The target was thrombopoietin from Percomorphaceae, possibly a single domain of the protein.

Target sequence: MALSRLLLLCMVASEVWDAETKPIDFVCNRAARRAMNVVAELESALSECSGLMTLSSPIQLPCPELHIASWESKSHQEQRGDIVASLKLLIEGVKVLKVLNLPTCGSSLLQRLEHNISNYMLIVTHLQLSGPVVSPSLSCVPRFTNSASTFLLKYNQLLIGKLERFMINLEDRCTAQ

Starting minibinder sequence: SPLEDAKDMIRFAQFLVKKAMKAYSDDEEKNKLFKEIKEFLKDLLENGSEEEALEFKDQFPQVIIIRILQ

Predicted starting complex, target first:
Amino acid sequence: MALSRLLLLCMVASEVWDAETKPIDFVCNRAARRAMNVVAELESALSECSGLMTLSSPIQLPCPELHIASWESKSHQEQRGDIVASLKLLIEGVKVLKVLNLPTCGSSLLQRLEHNISNYMLIVTHLQLSGPVVSPSLSCVPRFTNSASTFLLKYNQLLIGKLERFMINLEDRCTAQ
Amino acid sequence: SPLEDAKDMIRFAQFLVKKAMKAYSDDEEKNKLFKEIKEFLKDLLENGSEEEALEFKDQFPQVIIIRILQ
């Protein structure tokens, strides 16, 4: 088995890859986008950790609900600002979940969740978009939840809604052929 | 399925390596490194266990997405 050697080689090669690998390559690969959404896997695995489903401290939710007419009237920079603000709240929420998970049942799963959210953040923030930069801002007054399952539901809603629509709208930049 | 997603992530990595090898075709040292990665990805896709493929899916986005950064 050579997986750890492969990962080491990829880490050594990473300085070379950044010159030719761009965030748009992820946008243009629908199979990679589907594969990166691990919410269903994590929700299933975390449901086996009985202490996580009702939280002793509330966590703040993003505003993932997609209203097509309103969303499509926004510039790509405005759409990015909304998504980034939502991802920031989700990252802070996972940090709360990690603190509340003192029994270690789900600690590796929560680490994987945090990495997953952070990876989307890195892709979105590094996409080159035309037009004036828009500061991240939420489209709603954020609400709180004591339910880890509600947190994961809102995360998935963001991924399959606003984020997926945003990436689909950028596909005209892909080299079709 | 998680296994099919893992294979799709391996195929995405193969695409990225091909792109890098083309861009650095004149750089012998970089191409040697990418050839090693290419052969490991081929072996992982063709002969890798389900556990190995799933571990790749879990860890590859960290390696590559961090490096998509400029």
């Amino acid at each position: 088995m050579a997986l750890s050697r492969l990962l080491l080689l990829c880490m050594v090669a990473s300085e070379v890859w950044d010159a030719e690998t761009k965030p748009i390559d992820f946008v243009c690969n629908r199979a990679a986008r589907r594969a990166m959404n691990v919410v269903a896997e994590l929700e299933s695995a975390l449901s086996e950790c009985s202490g996580l489903m009702t939280l002793s401290s509330p966590i703040q939710l993003p505003c993932p609900e997609l209203h097509i007419a309103s969303w499509e009237s926004k510039s790509h920079q405005e759409q990015r600002g909304d998504i980034v603000a939502s991802l920031k709240l989700l990252i802070e929420g996972v940090k709360v979940l990690k603190v509340l998970n003192l029994p270690t049942c789900g600690s590796s799963l929560l680490q994987r969740l945090e990495h997953n959210i952070s990876n989307y953040m890195l892709i979105v923030t590094h996409l080159q978009l035309s037009g004036p930069v828009v500061s991240p801002s939420l489209s709603c007054v954020p609400r709180f939840t004591n339910s880890a399952s509600t947190f994961l539901l809102k995360y998935n809603q963001l991924l399959i809604g606003k984020l997926e629509r945003f990436m689909i709208n950028l596909e005209d930049r892909c080299t079709a052929q | 399925s998680p296994l099919e997603d893992a294979k799709d992530m391996i195929r995405f990595a193969q695409f990225l390596v091909k792109k890098a090898m083309k861009a650095y075709s004149d750089d012998e040292e970089k191409n040697k490194l990418f050839k090693e990665i290419k052969e490991f990805l081929k072996d992982l896709l063709e002969n890798g266990s389900e556990e190995e493929a799933l571990e790749f899916k879990d860890q590859f986005p960290q390696v590559i997405i961090i490096r998509i950064l400029q």

Every structure described here, and every gain, loss or tie, was computed rather than measured.

The replacement A20->Q, in the binder's first helix, was predicted to stabilize the complex. Alanine had made no lasting contact, whereas glutamine lay against target W17 and hydrogen-bonded to target T21 and D18, including the D18 backbone. The longer side chain apparently brought this target loop within reach. The design became the current lead.

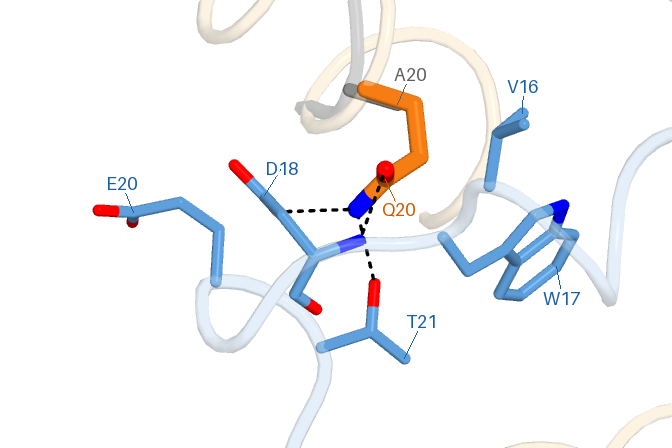
Binder replacement A20->Q, with the old side chain in gray, the new one in orange, and target V16, W17, D18, E20 and T21 in blue. Dashes in these pictures mark polar contacts in a single prediction; the description keeps to bonds found in a majority of the models.

Predicted affinity after F56->M/I64->V, both in the third helix, was greatly reduced, and the current lead stood. Binder F56 had covered target L3, L6 and L7, but methionine missed L7. Valine, a carbon shorter than isoleucine, lost the contact with target W17. Thinner hydrophobic packing was the likely cause, although the cost could not be divided between the replacements.

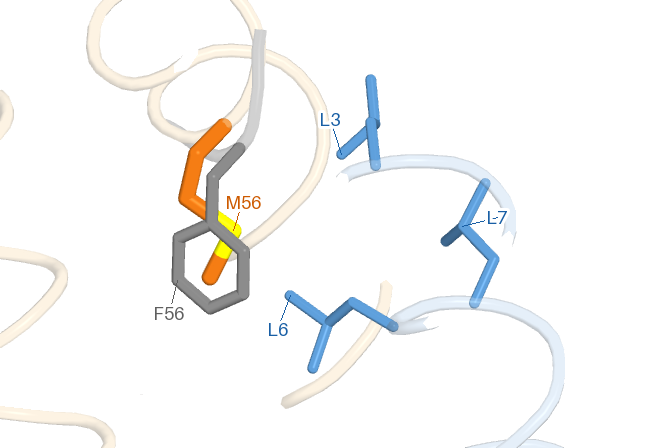
Binder replacement F56->M beside target L3, L6 and L7.

The computed effect of P61->L/L69->F, also in the third helix, was favorable. Proline had only grazed target M36 and N119; leucine settled against M36, and its backbone hydrogen-bonded to N119. Unlike proline, leucine has a backbone NH and fits readily within a helix. At binder position 69, phenylalanine kept target L122 and exchanged H126 for T21, K22 and P23. Either replacement or both could have helped, and both entered the current lead.

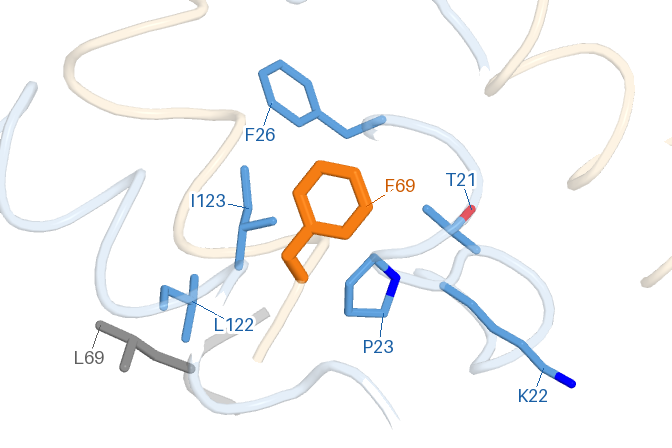
Binder replacement L69->F among target T21, K22, P23, F26, L122 and I123, with the old binder laid onto the new pose.

As a result of D5->N in the first helix, predicted affinity decreased, so aspartate was kept. Both side chains rested on target A35, and the contacts did not explain the loss. Removing a negative charge near target R34, the aspartate's salt-bridge partner in the starting design, was at most a tentative explanation, since that bridge was already absent from the current lead.

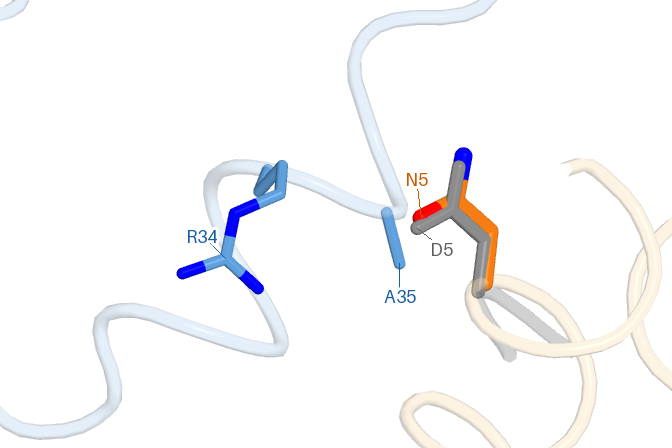
Binder replacement D5->N near target R34 and A35.

The third-helix pair E52->W/R67->W was predicted to destabilize the complex severely and was discarded. Binder position 52 touched target L3 before and after. At position 67, tryptophan gave up arginine's salt bridge to target E15, while packing against target C10, S14 and W17 and forming new hydrogen bonds. Binder Q20 also lost its hydrogen bond to target T21. The lost polar pairings or the strain of fitting bulky rings may have outweighed the added contacts.

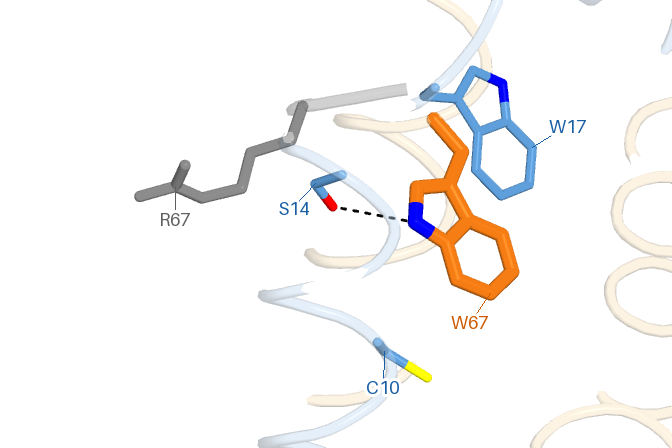
Binder replacement R67->W beside target C10, S14 and W17, with the old binder laid onto the new pose.

Modelled affinity after F34->Q, in the second helix, was reduced. The phenylalanine ring had lain across target A13, V16 and W17, whereas glutamine found no stable partner. A flexible, polar amide was presumably a poor match for this nonpolar patch, and the current lead kept F34.

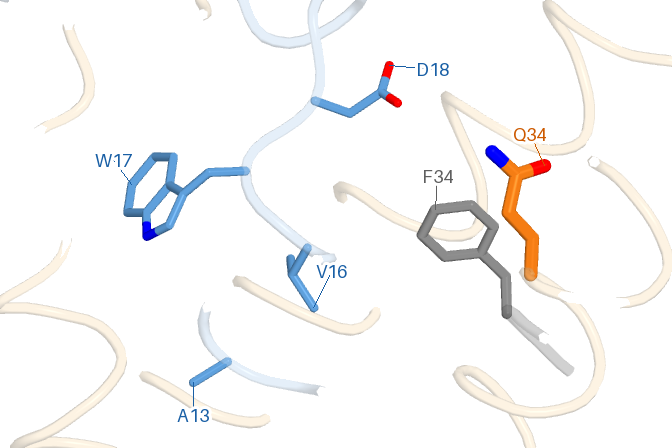
Binder replacement F34->Q with target A13, V16, W17 and D18.

The predicted effect of F40->W, further along the second helix, was detrimental, and it was not adopted. Both rings touched target R5 and L6, but tryptophan reached A2 in place of L9, and binder E52 parted from target L3. The larger ring seemed to shift the packing without improving it.

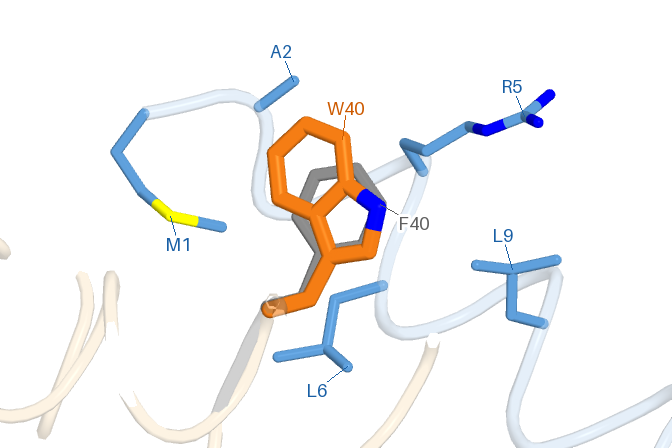
Binder replacement F40->W with target M1, A2, R5, L6 and L9.

With Q20->V in the first helix, expected affinity held about level. Valine kept the contact with target W17 but lost glutamine's hydrogen bonds to target D18 and T21. Elsewhere, binder V17 and F69 gained packing, while binder Y24 lost its contacts and R67 its salt bridge. Since valine matched glutamine, reaching W17 may have mattered more than the hydrogen bonds, though the surrounding shifts could have compensated. The current lead retained Q20.

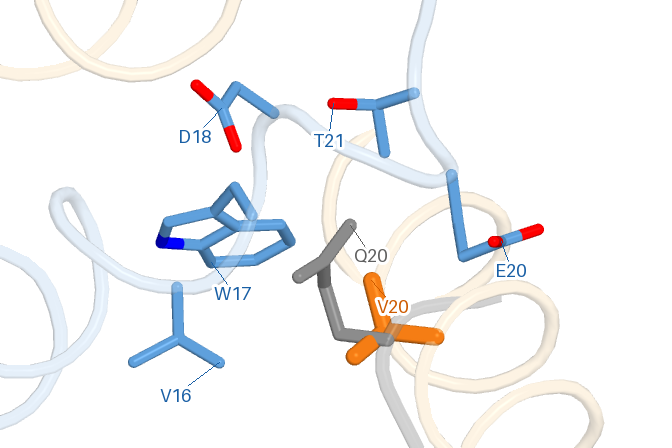
Binder replacement Q20->V with target V16, W17, D18, E20 and T21.

The pair A23->L/R67->Y, in the first and third helices, destabilized the modelled complex and was dropped. Leucine met the same acidic target residues as alanine, D18 and E20, while tyrosine stayed on target S14 without the salt bridge to E15. Binder K19 and Q62 also lost hydrogen bonds. Extra nonpolar bulk beside carboxylates, the missing positive charge, or both could have been responsible.

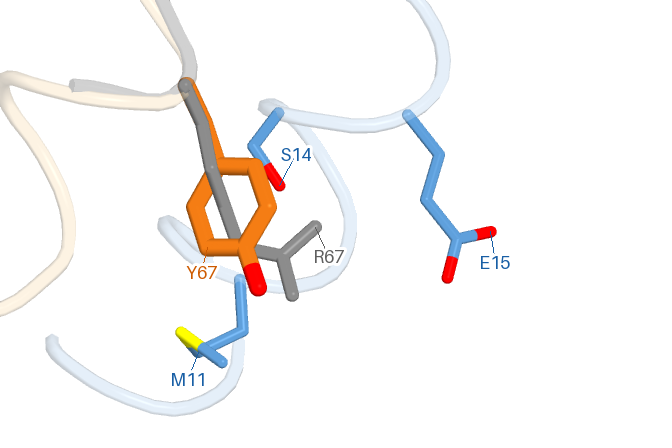
Binder replacement R67->Y near target M11, S14 and E15.

Predicted affinity after D5->E/I65->L, again in the first and third helices, was essentially unchanged. Glutamate preserved the charge and the contact with target A35; leucine, the same size as isoleucine, still touched only target N119. These conservative replacements appeared to offer the target nothing new, and neither was carried forward.

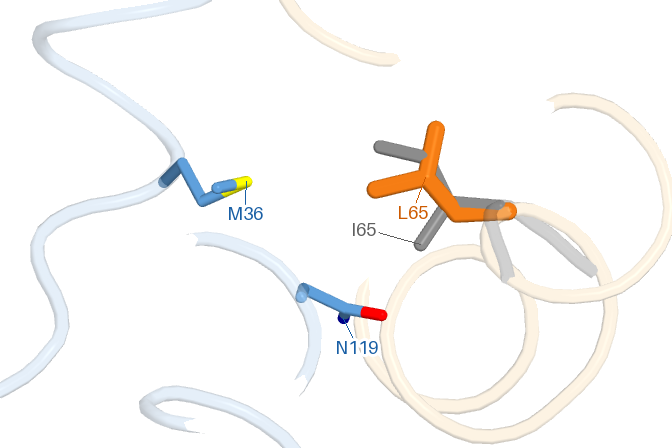
Binder replacement I65->L beside target M36 and N119.

The effect of I65->F on predicted binding was favorable. Where isoleucine had reached only target N119 from the third helix, phenylalanine also engaged target F26, M36 and I123, and binder F69 gained a contact with I123 too. The ring probably filled a hydrophobic recess that neither isoleucine nor leucine could span. This design became the current lead.

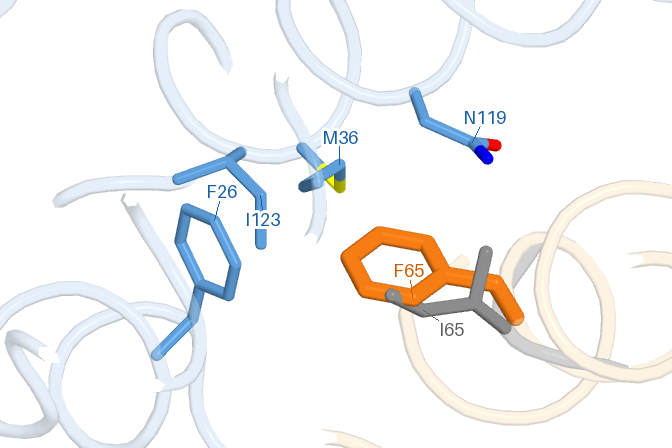
Binder replacement I65->F among target F26, M36, N119 and I123.

Following D8->L/I37->L, computed affinity held, and the current lead remained in place. Position 8 in the first helix touched target A31 with either side chain. In the second helix, L37 kept target L9 and C10 and added W17. Binder K19, however, lost its hydrogen bond to the target E20 backbone, and binder E36 its salt bridge to target R5, so gains and losses may have cancelled.

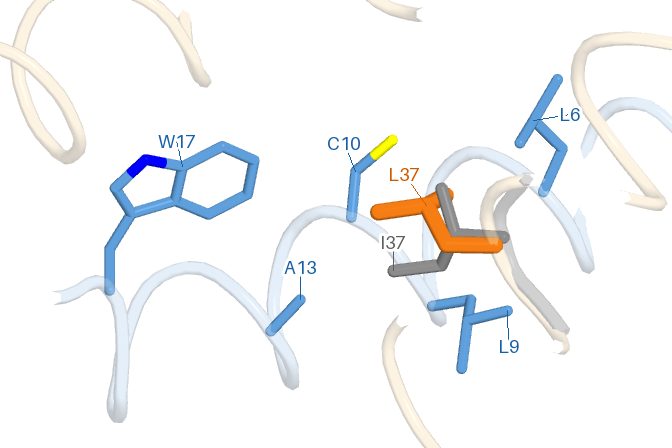
Binder replacement I37->L with target L6, L9, C10, A13 and W17.

The pair F40->M/R67->K, in the second and third helices, left the predicted stability of the complex much as it was and was not retained. Lysine lost the contact with target M11 but kept S14 and the salt bridge to E15, consistent with a preference for positive charge there. Methionine traded target L9 for A2, just as tryptophan had, which suggested that tryptophan's penalty owed more to its bulk or rigidity than to leaving L9.

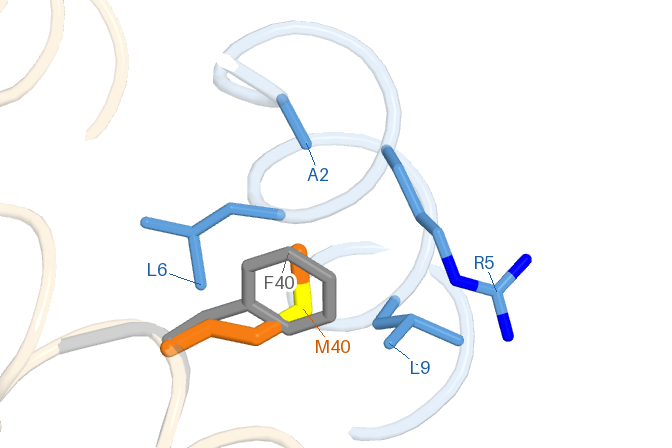
Binder replacement F40->M with target A2, R5, L6 and L9.

Expected affinity after D5->W in the first helix was about the same, and aspartate stayed. Tryptophan kept target A35 and extended to E41 without evident benefit. Because it too removed the negative charge, charge alone was unlikely to account for the earlier result with asparagine.

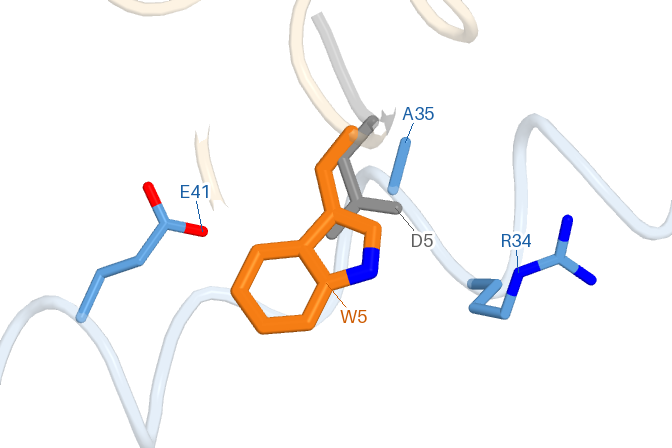
Binder replacement D5->W near target R34, A35 and E41.

The modelled effect of Y24->K, in the first helix, was neutral. Lysine preserved tyrosine's hydrogen bond to the target V16 backbone, leaned on V16, and replaced packing against target D18 with a salt bridge. The new ion pair may merely have made up for the lost ring, as such pairs must compete with water. The current lead kept tyrosine.

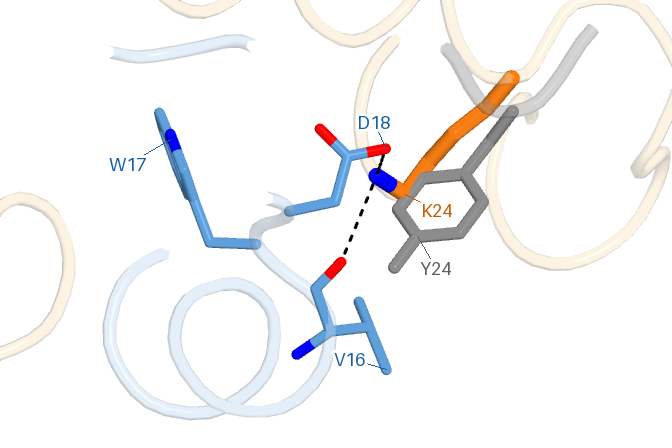
Binder replacement Y24->K beside target V16, W17 and D18.

With D5->E alone, predicted affinity held, and the current lead was unaltered. The longer acid still rested on target A35, and nearby binder M9 picked up target A32. This agreed with the neutral result when the same replacement had accompanied I65->L.

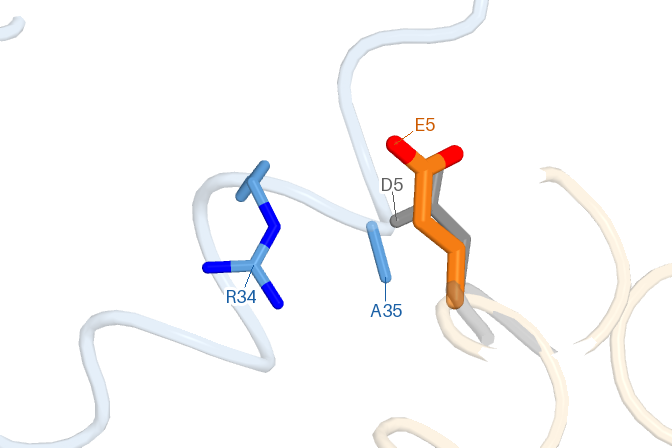
Binder replacement D5->E near target R34 and A35.

The best design overall carried A20->Q/P61->L/I65->F/L69->F. It was predicted to bind far better than the starting design, and its interface was modelled with confidence.

Final sequence: SPLEDAKDMIRFAQFLVKKQMKAYSDDEEKNKLFKEIKEFLKDLLENGSEEEALEFKDQFLQVIFIRIFQ

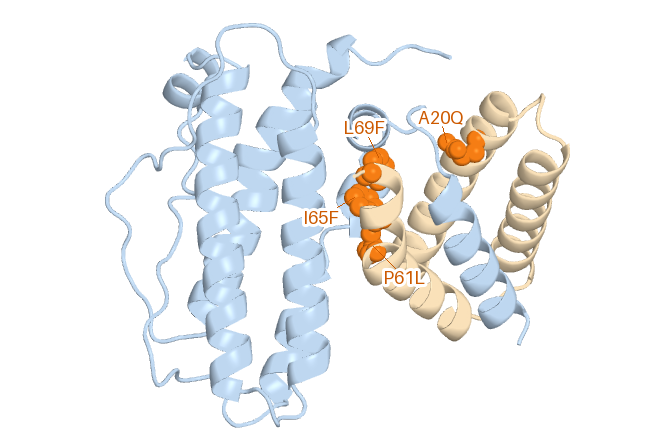
The whole final complex, with the target in pale blue, the binder in pale orange, and the side chains that differ from the start as orange spheres.

The predictions favored hydrophobic side chains sized to the target's nonpolar patches. Phenylalanine at binder position 65, reaching target F26, M36 and I123, was the clearest example, and nearby L61 and F69 were favored as a pair. Along the target's N-terminal helix, the models supported keeping binder F34 against A13, V16 and W17, and binder F56 and I64, tested only together, against the stretch from L3 to M11. Binder position 20 benefited from a side chain able to reach target W17, whether glutamine or valine. Position 67 fared best with arginine or lysine facing target E15, although it was never varied alone and one design lost that salt bridge at no net cost.

The predictions disfavored glutamine at binder position 34, tryptophan at 40, joint trimming of 56 and 64, and the designs with an aromatic residue at 67. Positions 5, 8, 24 and 37 tolerated the replacements tried, apart from the unexplained penalty for asparagine at 5. Added bulk or extra contacts alone did not ensure a computed gain; the favored binder filled unused hydrophobic space while preserving its existing nonpolar anchors.